Mutating a minibinder against a putative spermidine/putrescine transport protein

The target is a putative spermidine/putrescine transport system ATP-binding protein from Alphaproteobacteria.

Target sequence: MTEVHLRGVGKDFGAFTAISRIDLDIKSGELVALLGPSGCGKTTTLRMIAGLEVPTSGQILFDGEDVSEVPVQDRNVGMVFQRYALFPHMTVEKNVTFGLKVRGTPAEEIKERLEDILDVVQLQPFRHRFPAQLSGGQMQRVAIARTLITKPSVLMMDEPLANLDTKLRGEMRRFIRDLQQRLGITTIFVTHDQIEAMELADRVAVIFNGNLAQYDRPDVLYQRPSSIEVADFMGADNIFPADISSAGVIDSRFGKLTFDPATAPAQDGEGHFLLRSEAIDLLLTAEGAETNLIQGVVRNREFFGASVNYAVECAGETINVSEQSRRLVEVGETVWLRIQPNHIWVIQEGSRA

Starting binder sequence: MSEEDIKLLKELLRLQKELMDEAKEKNPDAYKLMLELRINSPGGNADAGQVMSKVMSKDDYGLDKELIKRLGKAAKKVEKRIREHQ

Structure prediction before any mutation:
């Protein structure tokens, strides 16, 4: 299993800077997601790690060894592209083994590896079929098997789920995670979908405009975004400006709120605070509530089966609240939003401009 | 390496780029297969060119068949020169 390190990596295409500077440490056996909007540099970063693009500046290290100018075929990497680009006139087994045949691998070894990989990706019944006879999920499993049969030290996937419908995406996410955990292979997964990144990855690298914005575990990224831009990209609904105190007080349009002083900034100043919609208590009375109570009126309700979302108007702004659908609060009701101090995250930017 | 060897390698790389550029426009699946062939070609650009020409000629990917043939010939020529100097 290979460690991958990017040290001050940059990439220019003529006058266009695709990557300004990325420092990134990927541990042996870790699944890391590169997450960001289209054109942010995530695919360019993946291609430089693979050896399909040469960095303009900085270094790429595999197990401490500089591979920045090592050709792709000598890096022992595997790559799965966005579309399942299969050879349409080859069977599953011929598609899967073509890389070993190109490398001149002895026929007996090819046969042994083929049996092993077909078991791993659960394609034994389909080995004699052609791509046109496969489902989209089966075609993707063929592409993965074709990549893994060469036993790469690093597996790279460039938006491998983008072409799949919603149900198949869920199935393939579980398959990829189980496969990576079983093999323990160092994996880099490029996506623009924060749900995929959070579900699959051990850590997520959020990239904006060729710069690393945040690199953390999914739970840390979701709960403690480093900037408004990261919070917005991760789907945060409730981000509001306020004056933030180092003593754990927020002075906002909703009034004064208390948050955990252990997470407070070093200095007082202007900032923002984040309220996770699922962490807000919706109350029908103000009874017994002590701190962080915001009165509002329900303006909209959306039912999703197991959960219900409310748009609550508070001091001229909308606060989004999500709760289990064990009750239904009617539009027009006056409600009170209770927010535990440890469920408030403050951002005193620093924001990149 | 001689000036002629450098010229042969440059012609190989030019033909390979032309075919990949055509594929990128006309058949993105073929383009991605060509990238995978490159990844799996331990002999470098000459080996990649030969394998690419062989595989793409077996199926109709909608690409210039004369360009595919020229790529294969150029790759064989470069490979023979490399073996002669090893």

All structures and outcomes here come from computer prediction, not from laboratory measurement.

1. What happens with I to H at position 39, where the binder's second helix rests against target V72 and M79? The mutation is predicted to be deleterious, and the starting design stays. No reliable bound arrangement emerges, so the histidine's contacts are unknown. A polar ring is probably a poor partner for these two hydrophobic side chains.

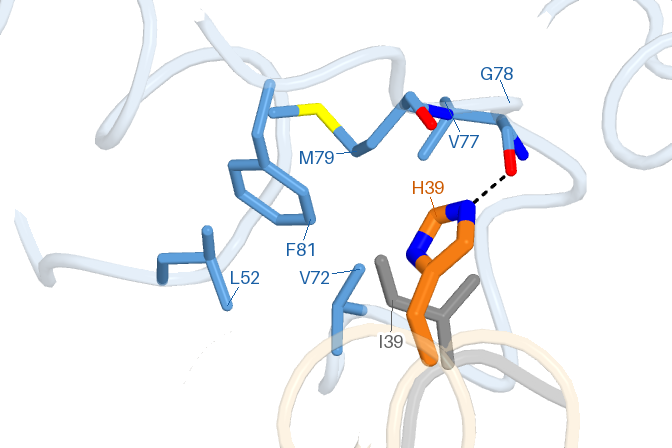
I to H at position 39, with the old side chain gray, the new one orange and target residues, including V72, M79 and F81, blue. Dashes in these pictures mark polar contacts in a single prediction; the text counts only contacts that most of the models share.

2. Binder K32, also in helix 2, lies against target F81 and R83. What does K to E at position 32 do? Predicted binding is much stronger, and this becomes the best design so far. The glutamate keeps both contacts and adds hydrogen bonds to the target backbone at Q82, R83, Y84 and A85, while several contacts shift elsewhere. A carboxylate can accept hydrogen bonds from backbone NH groups, as lysine cannot, and it probably also suits the positive charge of R83.

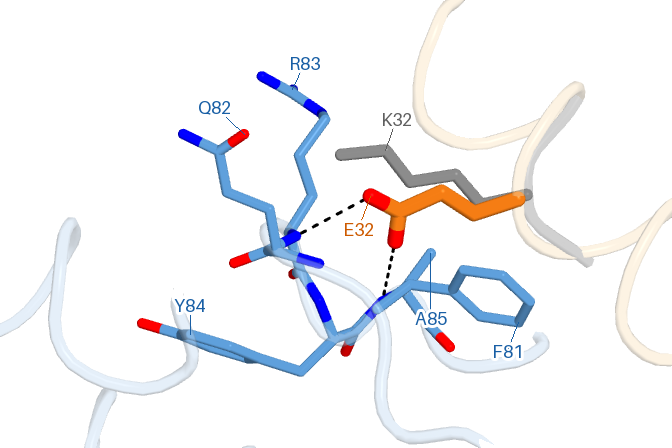
K to E at position 32, with target F81, Q82, R83, Y84 and A85.

3. Does M to L at position 56 matter, at a helix 3 site with no consistent target contact? It is predicted to be neutral and is not kept. The leucine does not engage the target either, which may explain the result. Binder L37 loses contact with target F87 at no evident cost.

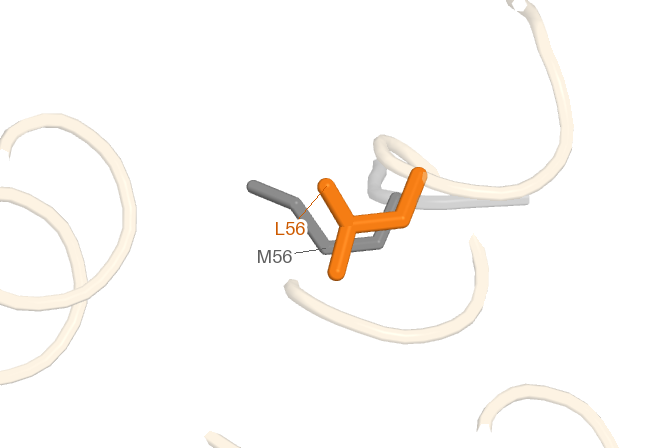
M to L at position 56, with no target residue near enough to show.

4. Binder D29 in helix 2 forms a salt bridge with target R83 and touches A85, while binder G44, in a loop, only grazes target Q73. How do D to W at position 29 and G to L at position 44 fare together? The pair is predicted to be damaging and is dropped. The tryptophan touches R83 and A85 without the salt bridge, and the leucine finds no lasting partner. Binder E32 now pairs with R83 instead. The lost charge or the loss of a flexible loop glycine could be responsible, but this round cannot separate them.

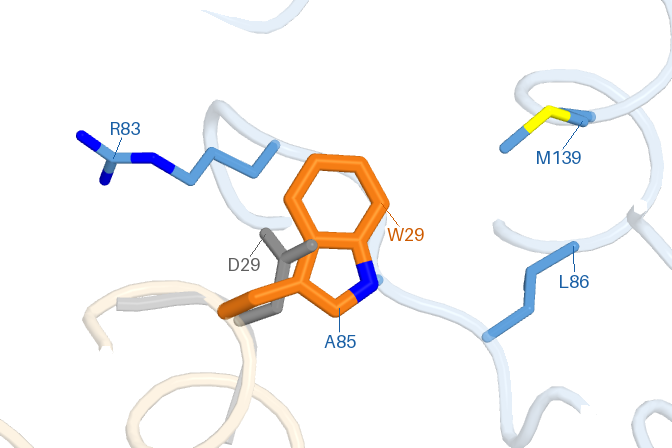
D to W at position 29, with target R83, A85, L86 and M139.

5. In helix 2, binder L37 sits against target F87 and F98. What comes of L to I at position 37? The mutation is predicted to be beneficial and is carried forward. Isoleucine touches the same two rings, so the contacts alone do not explain the gain. Its branch, closer to the backbone, may fit this aromatic surface more snugly.

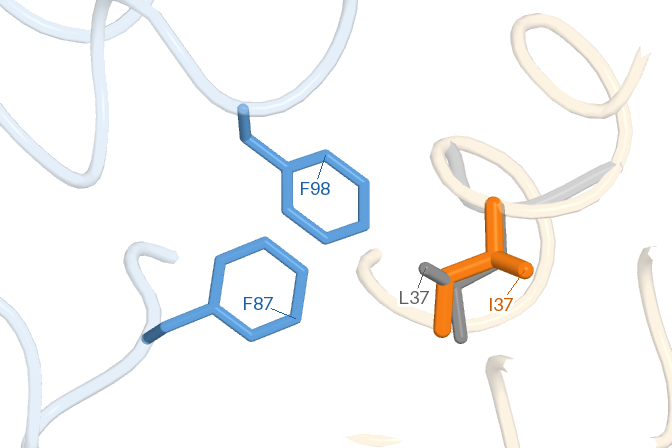
L to I at position 37, with target F87 and F98.

6. Next door, binder E36 touches target F98 and forms a salt bridge with R146. How does E to W at position 36 compare? Predicted binding is weaker, so the glutamate stays. Tryptophan reaches target F81, F87, F98 and R146, but the salt bridge goes, and binder E32 loses its hydrogen bonds to the backbone of target Y84 and A85. The bulky ring may gain its contacts by nudging the helix away from that loop.

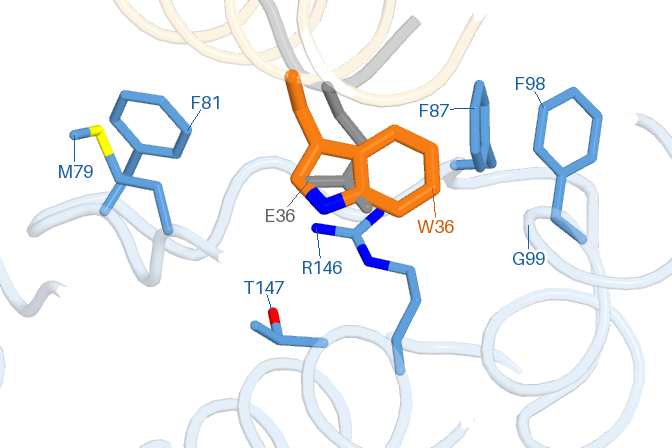
E to W at position 36, with target residues including F81, F87, F98 and R146.

7. What about V to M at position 51, where helix 3 meets target F98 and V102? It is predicted to be tolerated, without an advantage, and valine is retained. Methionine touches only F98, while binder Y31 gains a hydrogen bond to target R47. Either hydrophobic side chain seems adequate here.

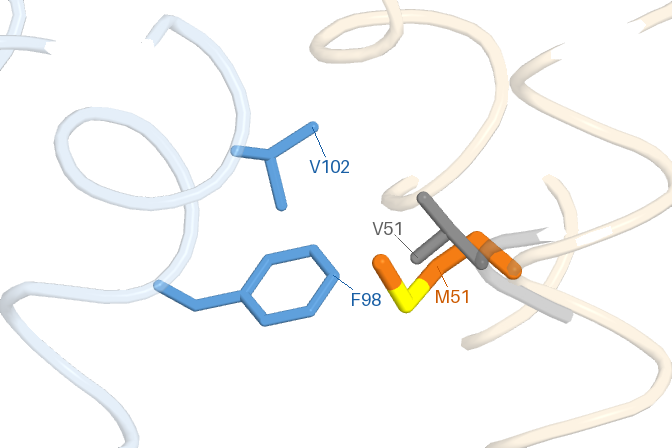
V to M at position 51, with target F98 and V102.

8. Binder N40 in helix 2 lies over target G99 and hydrogen-bonds to R103. What is the effect of N to Q at position 40? Predicted binding is about the same, and the mutation is left behind. Glutamine preserves both interactions, reaches target F98 and adds a backbone hydrogen bond to R103. Both amides appear to do the same job, and the cost of ordering a longer side chain may offset the additions.

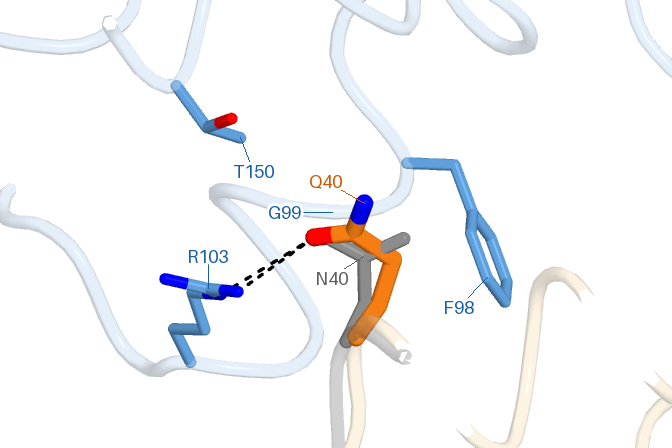
N to Q at position 40, with target F98, G99, R103 and T150.

9. Binder L35 in helix 2 contacts target L52 and F81, and binder K58 in helix 3 contacts target H89. What follows from L to I at position 35 with K to L at position 58? The combination is predicted to be deleterious, and neither mutation is kept. Both new residues retain the old partners, while binder I39 trades target F81 for M79. Altered packing along helix 2 or the loss of the lysine might matter, but the contacts do not settle which.

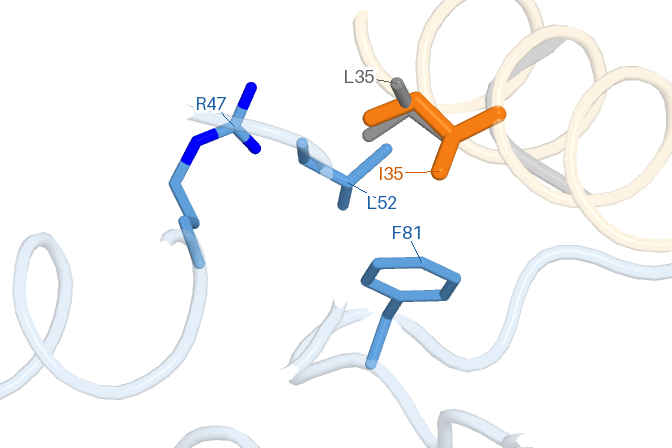
L to I at position 35, with target R47, L52 and F81.

10. How does the design respond to I to K at position 37, where the isoleucine leans on target F87 and F98? Predicted binding is much weaker, and the best design so far is unchanged. The variant cannot be placed on the target with confidence. The likely reason is the cost of burying a charge against a hydrophobic patch that accepts both leucine and isoleucine.

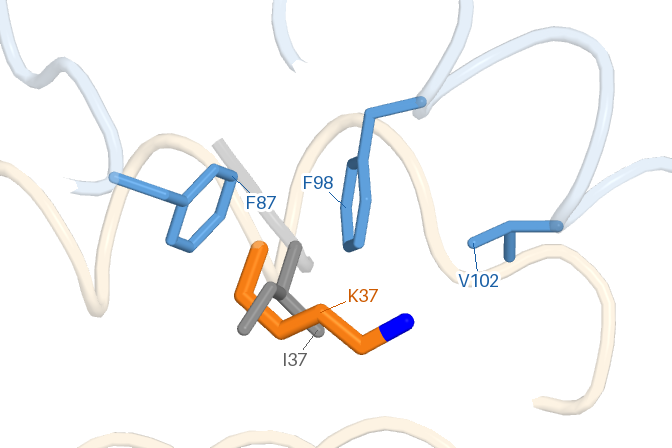
I to K at position 37, with target F87, F98 and V102.

11. In helix 3, binder D47 just brushes target V102, and binder V55 touches target F87. What do D to Q at position 47 and V to E at position 55 do together? They are predicted to be advantageous, and both join the best design so far. The glutamine hydrogen-bonds to the backbone of V102. The glutamate lies along target F87 and F98 and hydrogen-bonds to H89. Either new bond could help secure helix 3, so the credit belongs to the pair.

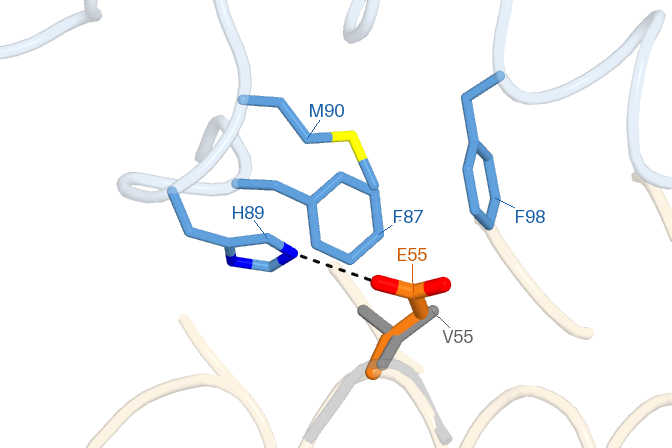
V to E at position 55, with target F87, H89, M90 and F98.

12. Binder E32 now touches target F81, R83 and A85 and hydrogen-bonds to the backbone of R83, Y84 and A85. What does E to K at position 32 do in this setting? The reversal is predicted to be damaging, so glutamate remains. Lysine still touches F81 and R83 but makes none of those hydrogen bonds, and binder P28 and I39 each lose a contact. This supports the inference from round 2 that the target loop favors a negatively charged hydrogen bond acceptor.

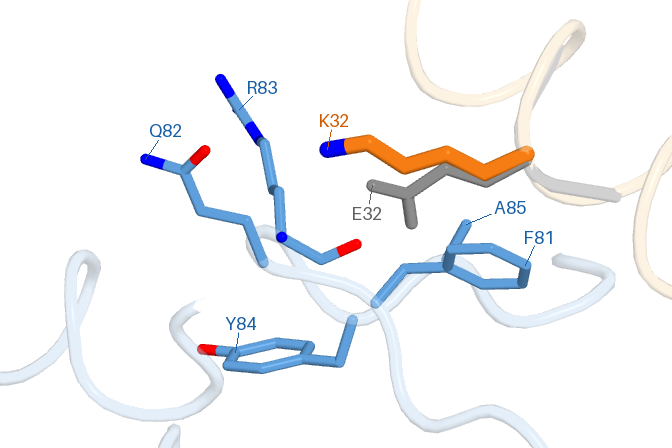
E to K at position 32, with target F81, Q82, R83, Y84 and A85.

13. Binder E36 rests against target R146 and forms a salt bridge with it. How does E to M at position 36 fare? It is predicted to be neutral and is not adopted. Methionine gives up the salt bridge but contacts target F87, F98 and R146, so hydrophobic packing may compensate. This suggests that tryptophan's problem in round 6 lies more in its size or shape than in its lack of charge.

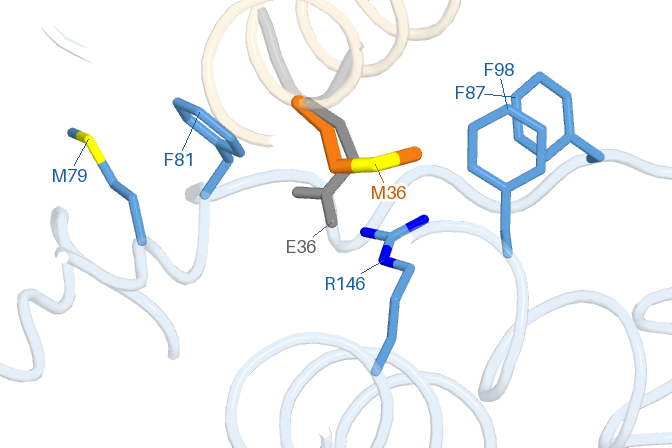
E to M at position 36, with target residues including F87, F98 and R146.

14. Binder D59, in the loop after helix 3, touches target P88. Does D to V at position 59 make a difference? Predicted binding is essentially unchanged, and aspartate stays. Valine contacts both P88 and H89 of the target, but extra packing at this loop position seems to count for little.

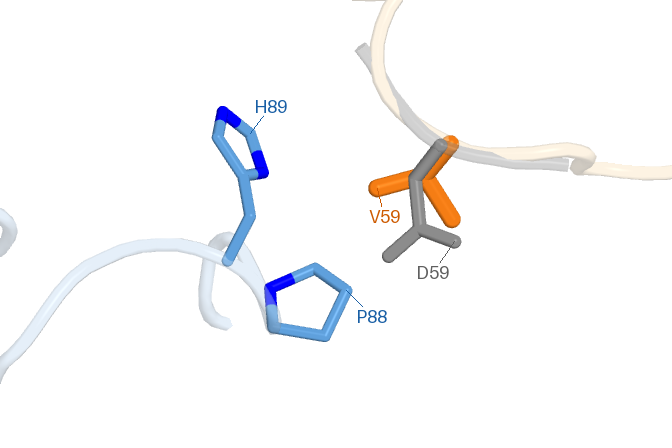
D to V at position 59, with target P88 and H89.

The best design overall comes from round 11. It carries K to E at position 32, L to I at position 37, D to Q at position 47 and V to E at position 55. Its predicted binding is much stronger than that of the starting design, and its interface is modelled with confidence.

Final binder sequence: MSEEDIKLLKELLRLQKELMDEAKEKNPDAYELMLEIRINSPGGNAQAGQVMSKEMSKDDYGLDKELIKRLGKAAKKVEKRIREHQ

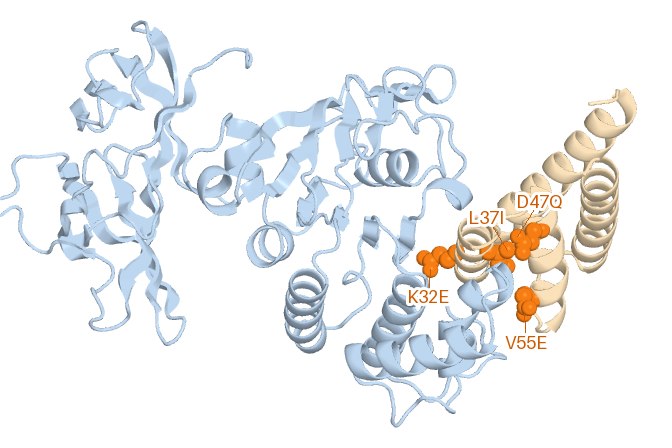
The whole final complex, with the target pale blue, the binder pale orange and side chains that differ from the start as orange spheres.

The predictions favor a binder whose second helix carries most of the interface. They favor glutamate at position 32, facing the target backbone from R83 to A85, and isoleucine over leucine at position 37, against target F87 and F98. Position 39 suits a hydrophobic side chain beside target V72, M79 and F81. Position 36 accepts glutamate or methionine near target R146, and position 40 accepts either amide near target R103.

On helix 3, the predictions favor Q47 and E55 together, hydrogen-bonded to the target's V102 backbone and to H89. The alternatives tried at binder positions 51, 56 and 59 bring no predicted gain.

The predictions argue against lysine at binder position 32 or 37, histidine at 39 and tryptophan at 36. They also disfavor W29 with L44, and I35 with L58, each judged only as a pair. Extra contacts alone do not reliably strengthen predicted binding: the charge and shape of each side chain need to suit the patch of target it faces.